The target is a carrier domain-containing protein from Streptomyces: MQKNAGAEATTLPWLQTTVREVLQLAESEEVAARTLRELAATSLQTVGVQYRILRESAVQVEMSELIGDTTVAELAALIDGRRQSAA

Starting nanobody binder, numbered sequentially: QLQLVETGGGLVKPGGSLRLSCVVSGFTVGDPFMAWVRQAPGKELEWVSSIDQDYDVIYYEDSVKGRFTISTDNAKNTLYLQMSSLKPEDTAVYYCARFDDDEHGGLVIHWGQGTQVTVSS

Predicted structure:
Amino acid sequence: MQKNAGAEATTLPWLQTTVREVLQLAESEEVAARTLRELAATSLQTVGVQYRILRESAVQVEMSELIGDTTVAELAALIDGRRQSAA
Amino acid sequence: QLQLVETGGGLVKPGGSLRLSCVVSGFTVGDPFMAWVRQAPGKELEWVSSIDQDYDVIYYEDSVKGRFTISTDNAKNTLYLQMSSLKPEDTAVYYCARFDDDEHGGLVIHWGQGTQVTVSS
Repeated sequence: MQKNAGAEATTLPWLQTTVREVLQLAESEEVAARTLRELAATSLQTVGVQYRILRESAVQVEMSELIGDTTVAELAALIDGRRQSAA
Repeated sequence: QLQLVETGGGLVKPGGSLRLSCVVSGFTVGDPFMAWVRQAPGKELEWVSSIDQDYDVIYYEDSVKGRFTISTDNAKNTLYLQMSSLKPEDTAVYYCARFDDDEHGGLVIHWGQGTQVTVSS
């Protein structure tokens, strides 16, 4: 998956903000290269991220995709790819 | 104000069934995203299942798929969790939760006091 479905789409800036808000991180916190586990997200916070993704993008993301080894930047690319496929 | 009250917990033998209820009272706006979460003794909160009625989406944690069913009765303002094939590992306090956004765009999570489920011989 090396198409330009990644960080230049609208999802990454929005998702970084969402992650900072839900996890109560500083506005300056670097999140893009980290996983939610590395950011110390609780189970409830991770559900909050899932909620926001659905409401903001209409894309379904499974909890296993949120708690795995996927960084925030990679998650944004996954969301963008699914939006393009969900016509 | 918005209140969530969980009921239906109890002691049940392995293989048994329970139905949990979460009655939502107070003012409700928009289409709710709701979830069941649980906390076993000495463990962190664990997500169990979610429902978003606006998008008609239901999610289940892998270990409960096929055994638990989330549903709503909007006329009664109630969220349900039908649990079957219960295992000792399901022993926990179960909470319902409602996810909202505050006026500043922050995430607000409302949850009740929980109901105890104990699965034991």

Every structure and binding effect described here is computed rather than measured.

## Position 50

Problem: Binder Ser50, in CDR2, only grazes target Val47. What does Ser50→Asp do?

Solution: Predicted affinity decreases, so the starting design remains the current lead. The aspartate merely brushes target Val47 and Gln50, probably bringing a charge to the interface without a partner.

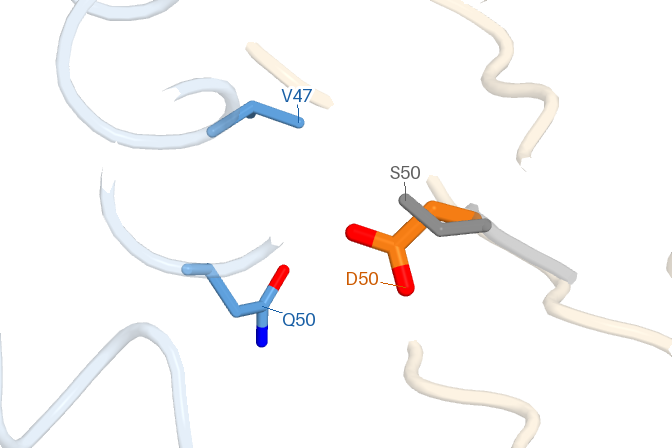
Ser50→Asp, with the old side chain gray, the new one orange, and target Val47 and Gln50 blue. These views use one predicted model apiece and draw its polar contacts as dashes; the description keeps to bonds found in a majority of the models.

## Position 54

Problem: In CDR2, Asp54 scarcely reaches target Arg55. How does Asp54→Glu fare?

Solution: Predicted binding is improved, and this mutant becomes the current lead. The glutamate lies against target Arg55 and forms a salt bridge with it, likely because the extra methylene supplies the reach.

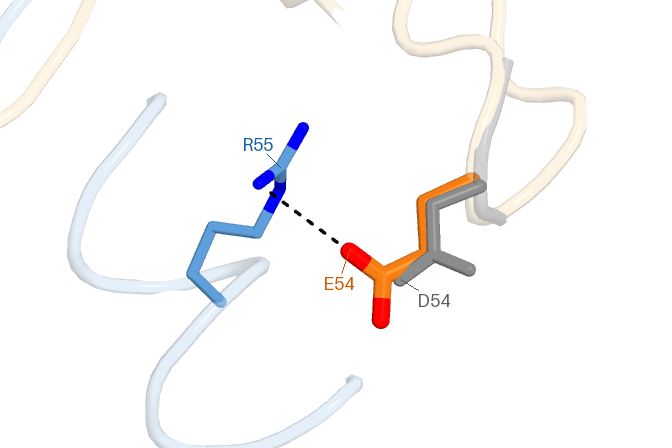
Asp54→Glu beside target Arg55.

## Position 101

Problem: CDR3's Asp101 touches and hydrogen-bonds to target Tyr51 and forms a salt bridge with target Arg52. What follows from Asp101→Leu?

Solution: The mutant ranks worse and is dropped. Leucine touches both residues but bonds with neither, suggesting that this spot prefers a polar group.

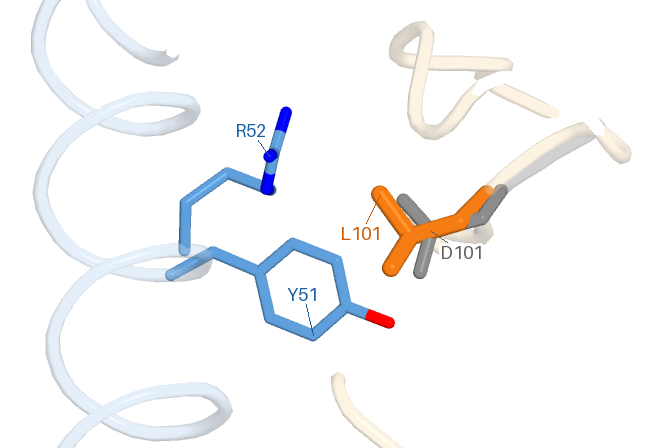
Asp101→Leu with target Tyr51 and Arg52.

## Position 99

Problem: Phe99 in CDR3 rests against target Val47, Gly48 and Tyr51. What happens with Phe99→Pro?

Solution: Predicted binding is about unchanged, and the current lead stays. Proline contacts only target Tyr51, but other shifts may compensate, including a new hydrogen bond from binder Ser50 to target Gln50.

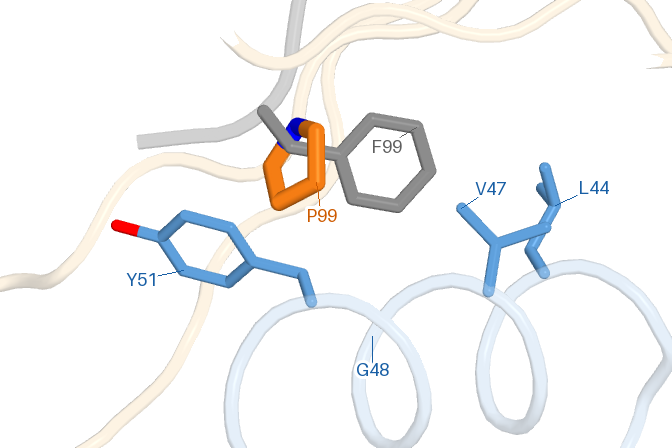
Phe99→Pro with target Leu44, Val47, Gly48 and Tyr51.

## Position 52

Problem: CDR2's Asp52 touches target Leu54 and pairs its charge with target Arg55. How does Asp52→Trp compare?

Solution: By the model, this mutant is less likely to bind, and it is set aside. Tryptophan meets target Tyr51, Leu54 and Arg55, but the arginine loses its bonds to binder positions 31, 52 and 54. Added bulk apparently cannot replace that polar network.

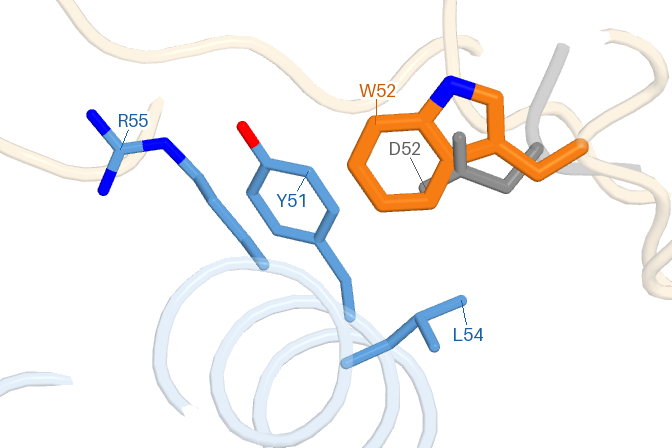
Asp52→Trp with target Tyr51, Leu54 and Arg55.

## Positions 52 and 57

Problem: In CDR2, Asp52 pairs with target Arg55, while Val57 contacts target Leu54 and Gln60. What do Asp52→Val and Val57→Asn do together?

Solution: Predicted affinity decreases sharply, and neither is kept. The new valine touches target Leu54, while the asparagine leaves it and hydrogen-bonds to target Gln60. Target Arg55 again loses its salt bridges, a plausible cause, though either replacement may contribute.

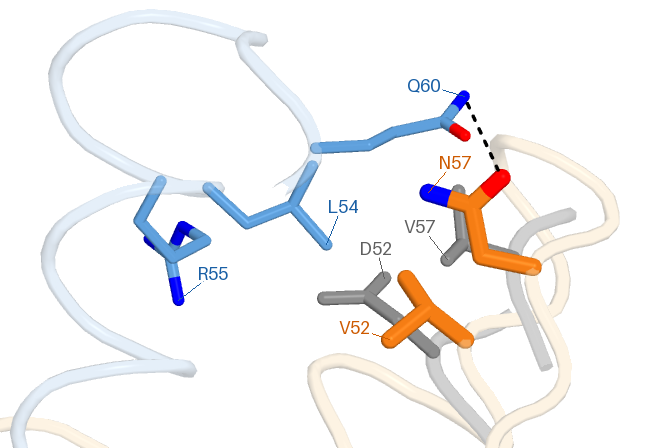
Asp52→Val and Val57→Asn with target Leu54, Arg55 and Gln60.

## Position 32

Problem: Pro32 in CDR1 makes glancing contact with target Arg55. What is the effect of Pro32→Tyr?

Solution: The mutant ranks better and takes over as the current lead. Tyrosine also hardly touches the arginine, so the benefit may be indirect: binder Phe33 gains contact with target Leu54, and binder Tyr55 hydrogen-bonds to the backbone of target Arg55.

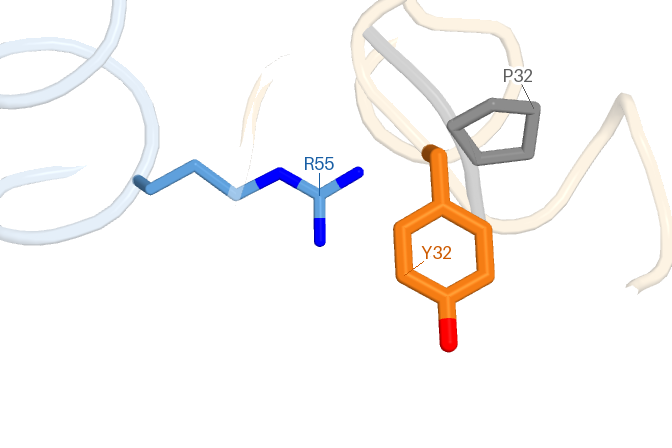
Pro32→Tyr near target Arg55.

## Position 101 again

Problem: Binder Asp101 touches and bonds with target Tyr51 and Arg52. Where does Asp101→Tyr rank?

Solution: It ranks about level with the current lead and is not adopted. Tyrosine leans on both residues and hydrogen-bonds to target Glu56, which may offset the lost salt bridge.

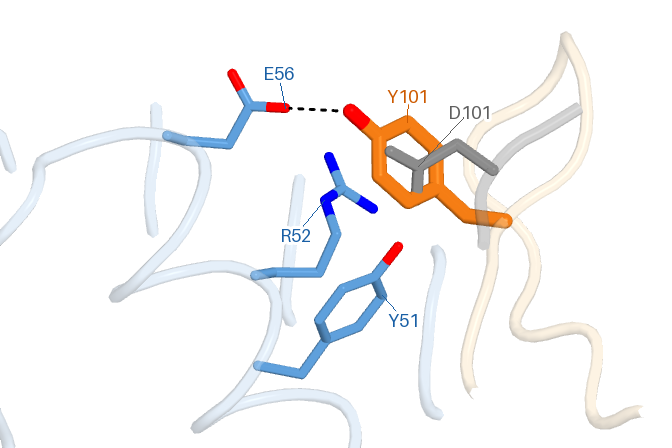
Asp101→Tyr with target Tyr51, Arg52 and Glu56.

## Position 55

Problem: CDR2's Tyr55 covers target Leu54, Arg55 and Ala58 and hydrogen-bonds to the arginine's backbone. What comes of Tyr55→Phe?

Solution: Predicted affinity holds roughly steady, and tyrosine stays. Phenylalanine covers the same residues without the hydrogen bond, so the ring seems to matter more than the hydroxyl.

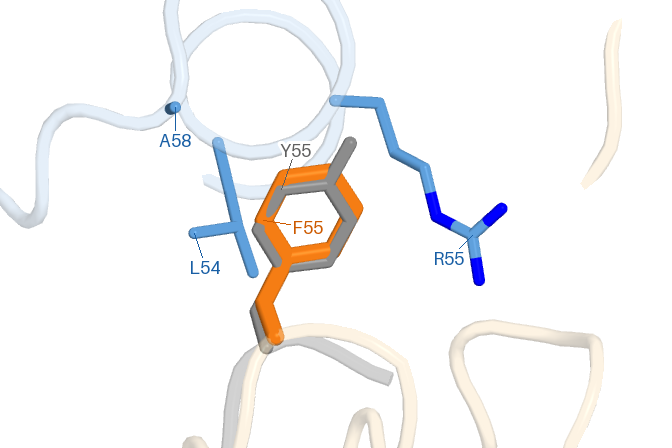
Tyr55→Phe with target Leu54, Arg55 and Ala58.

## Position 59

Problem: Tyr59 in CDR2 lies against target Gln50. How does Tyr59→Ile perform?

Solution: Predicted binding is reduced, so the replacement is discarded. Isoleucine touches target Gln50 and also Gln60, leaving the decline unexplained by contacts alone. A flat ring may simply fit better than a branched chain.

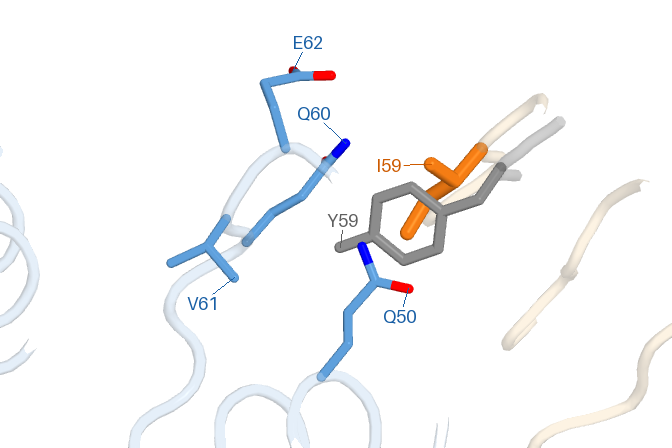
Tyr59→Ile with target Gln50, Gln60, Val61 and Glu62.

## Positions 54 and 55

Problem: Binder Glu54 pairs with target Arg55, and binder Tyr55 sits on target Leu54, Arg55 and Ala58. What results from Glu54→Tyr with Tyr55→Glu?

Solution: The mutant ranks far worse, and the current lead stands. Neither new residue keeps a stable contact, and the binder shifts on the target. Charge and ring apparently need their particular places, though their separate effects are unresolved.

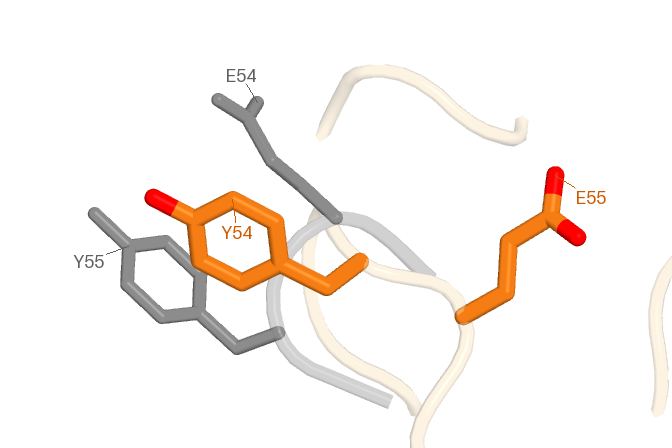
Glu54→Tyr and Tyr55→Glu, with the old binder laid onto the new pose.

## Position 99 again

Problem: Binder Phe99 spans target Val47, Gly48 and Tyr51. What does Phe99→Met do?

Solution: Predicted binding is essentially unchanged, and phenylalanine remains. Methionine still reaches target Val47 and Tyr51. Together with the proline result, this suggests that varied nonpolar side chains serve here.

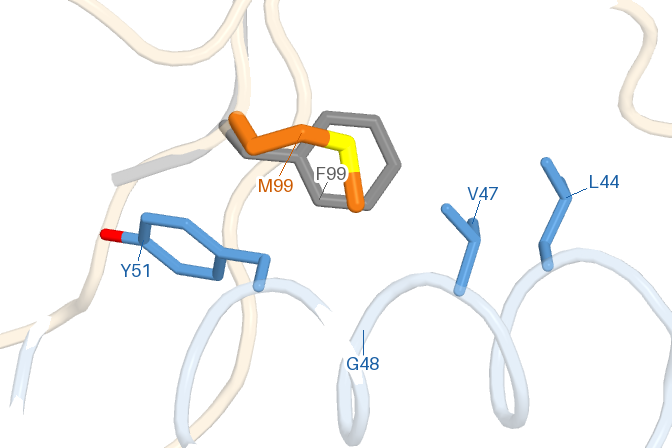
Phe99→Met with target Leu44, Val47, Gly48 and Tyr51.

## Positions 33 and 107

Problem: CDR1's Phe33 contacts target Val47, Tyr51 and Leu54, and CDR3's Leu107 contacts target Gly48 and Tyr51. How do Phe33→Met and Leu107→Tyr fare together?

Solution: Predicted affinity decreases, and both are dropped. Methionine retains only target Tyr51, while the new tyrosine keeps leucine's partners and adds target Val22. Thinner hydrophobic coverage at binder position 33 could be responsible, but neither replacement is tested alone.

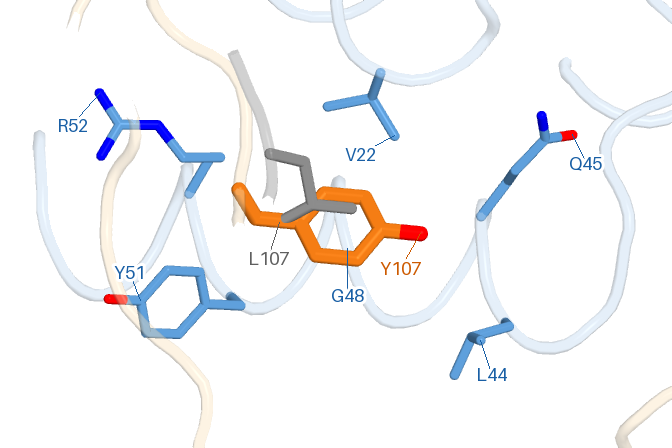
Leu107→Tyr with target residues including Val22, Gly48 and Tyr51.

## Position 59 again

Problem: Binder Tyr59 rests on target Gln50. What follows from Tyr59→Arg?

Solution: The model finds this mutant much less likely to bind, and tyrosine is retained. Arginine hydrogen-bonds to target Gln60 and forms a salt bridge with target Glu62, but leaves Gln50. As with isoleucine, losing the ring may be the cost, and the new polar bonds do not repay it.

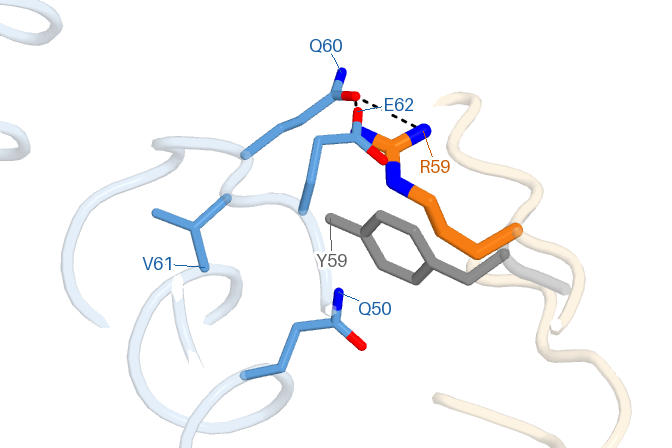
Tyr59→Arg with target Gln50, Gln60, Val61 and Glu62.

## Position 100

Problem: Asp100 in CDR3 just brushes target Tyr51. What happens with Asp100→Met?

Solution: The mutant ranks about the same and is not carried forward. Methionine is equally marginal against that tyrosine, so this side chain probably contributes little.

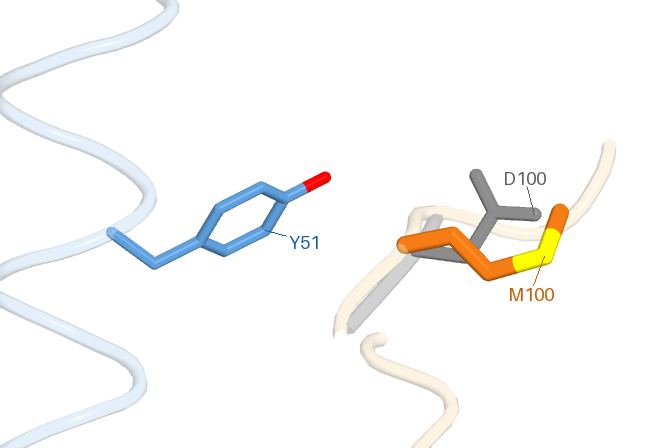
Asp100→Met near target Tyr51.

## Positions 57 and 101

Problem: Binder Val57 touches target Leu54 and Gln60, and binder Asp101 bonds with target Tyr51 and Arg52. What do Val57→Ala and Asp101→Glu do together?

Solution: Predicted affinity increases, and the current lead now carries both. Alanine keeps valine's partners, and the backbones of binder Tyr55 and Asp56 gain hydrogen bonds to target Gln60. The glutamate loses aspartate's bonds and sits near the like-charged target Glu56, which looks unfavorable. A smaller residue may let CDR2 settle closer, but neither replacement can be credited alone.

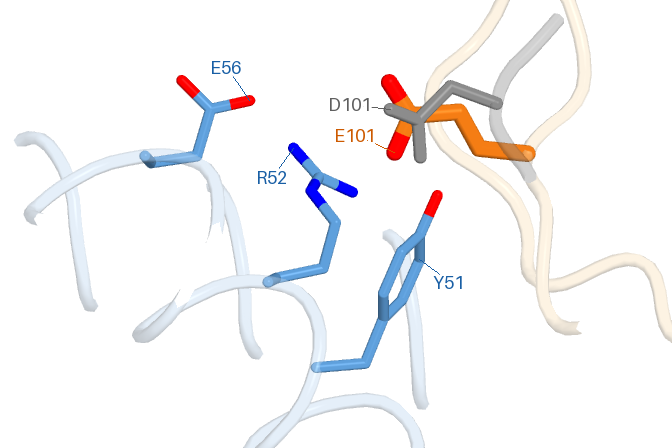
Asp101→Glu with target Tyr51, Arg52 and Glu56.

## Position 105

Problem: CDR3's Gly105 hydrogen-bonds through its backbone to target Arg52. How does Gly105→His compare?

Solution: Predicted binding is about unchanged, so glycine stays. Histidine preserves that bond, which needs no side chain, and adds a contact with target Glu21 that seems to bring little.

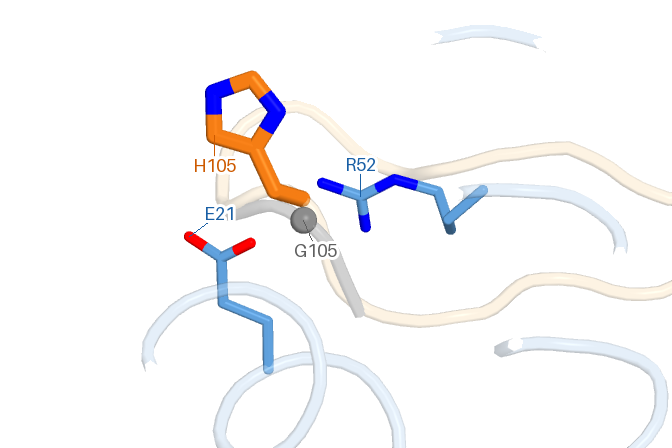
Gly105→His with target Glu21 and Arg52.

## What the predictions favor

The best design combines Pro32→Tyr, Asp54→Glu, Val57→Ala and Asp101→Glu. It ranks far better than the start, and its interface is predicted with confidence.

Its sequence is: QLQLVETGGGLVKPGGSLRLSCVVSGFTVGDYFMAWVRQAPGKELEWVSSIDQEYDAIYYEDSVKGRFTISTDNAKNTLYLQMSSLKPEDTAVYYCARFDEDEHGGLVIHWGQGTQVTVSS

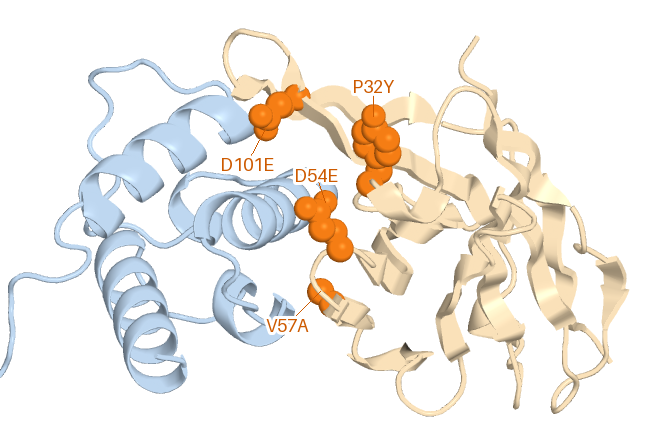
The whole complex, with the target pale blue, the binder pale orange, and side chains that differ from the start as orange spheres.

The predictions favor a binder that meets target Arg55 with acidic side chains, Asp52 and Glu54, and covers the neighboring helical surface with hydrophobic ones. Binder Phe33 and Phe99 lie over target Val47 and Tyr51, while binder Val37, Leu45, Ile109 and Trp111 gather around target Leu44.

On the binder, the model favors an aromatic ring at 55, tyrosine at 32 and 59, and alanine at 57 combined with glutamate at 101. Position 101 otherwise does better with a polar group than with leucine, and positions 99, 100 and 105 tolerate the replacements tried. The predictions argue against aspartate at 50, a hydrophobic residue at 52, swapping the acid and ring at 54 and 55, pairing methionine at 33 with tyrosine at 107, and giving up the ring at 59, even for a salt bridge.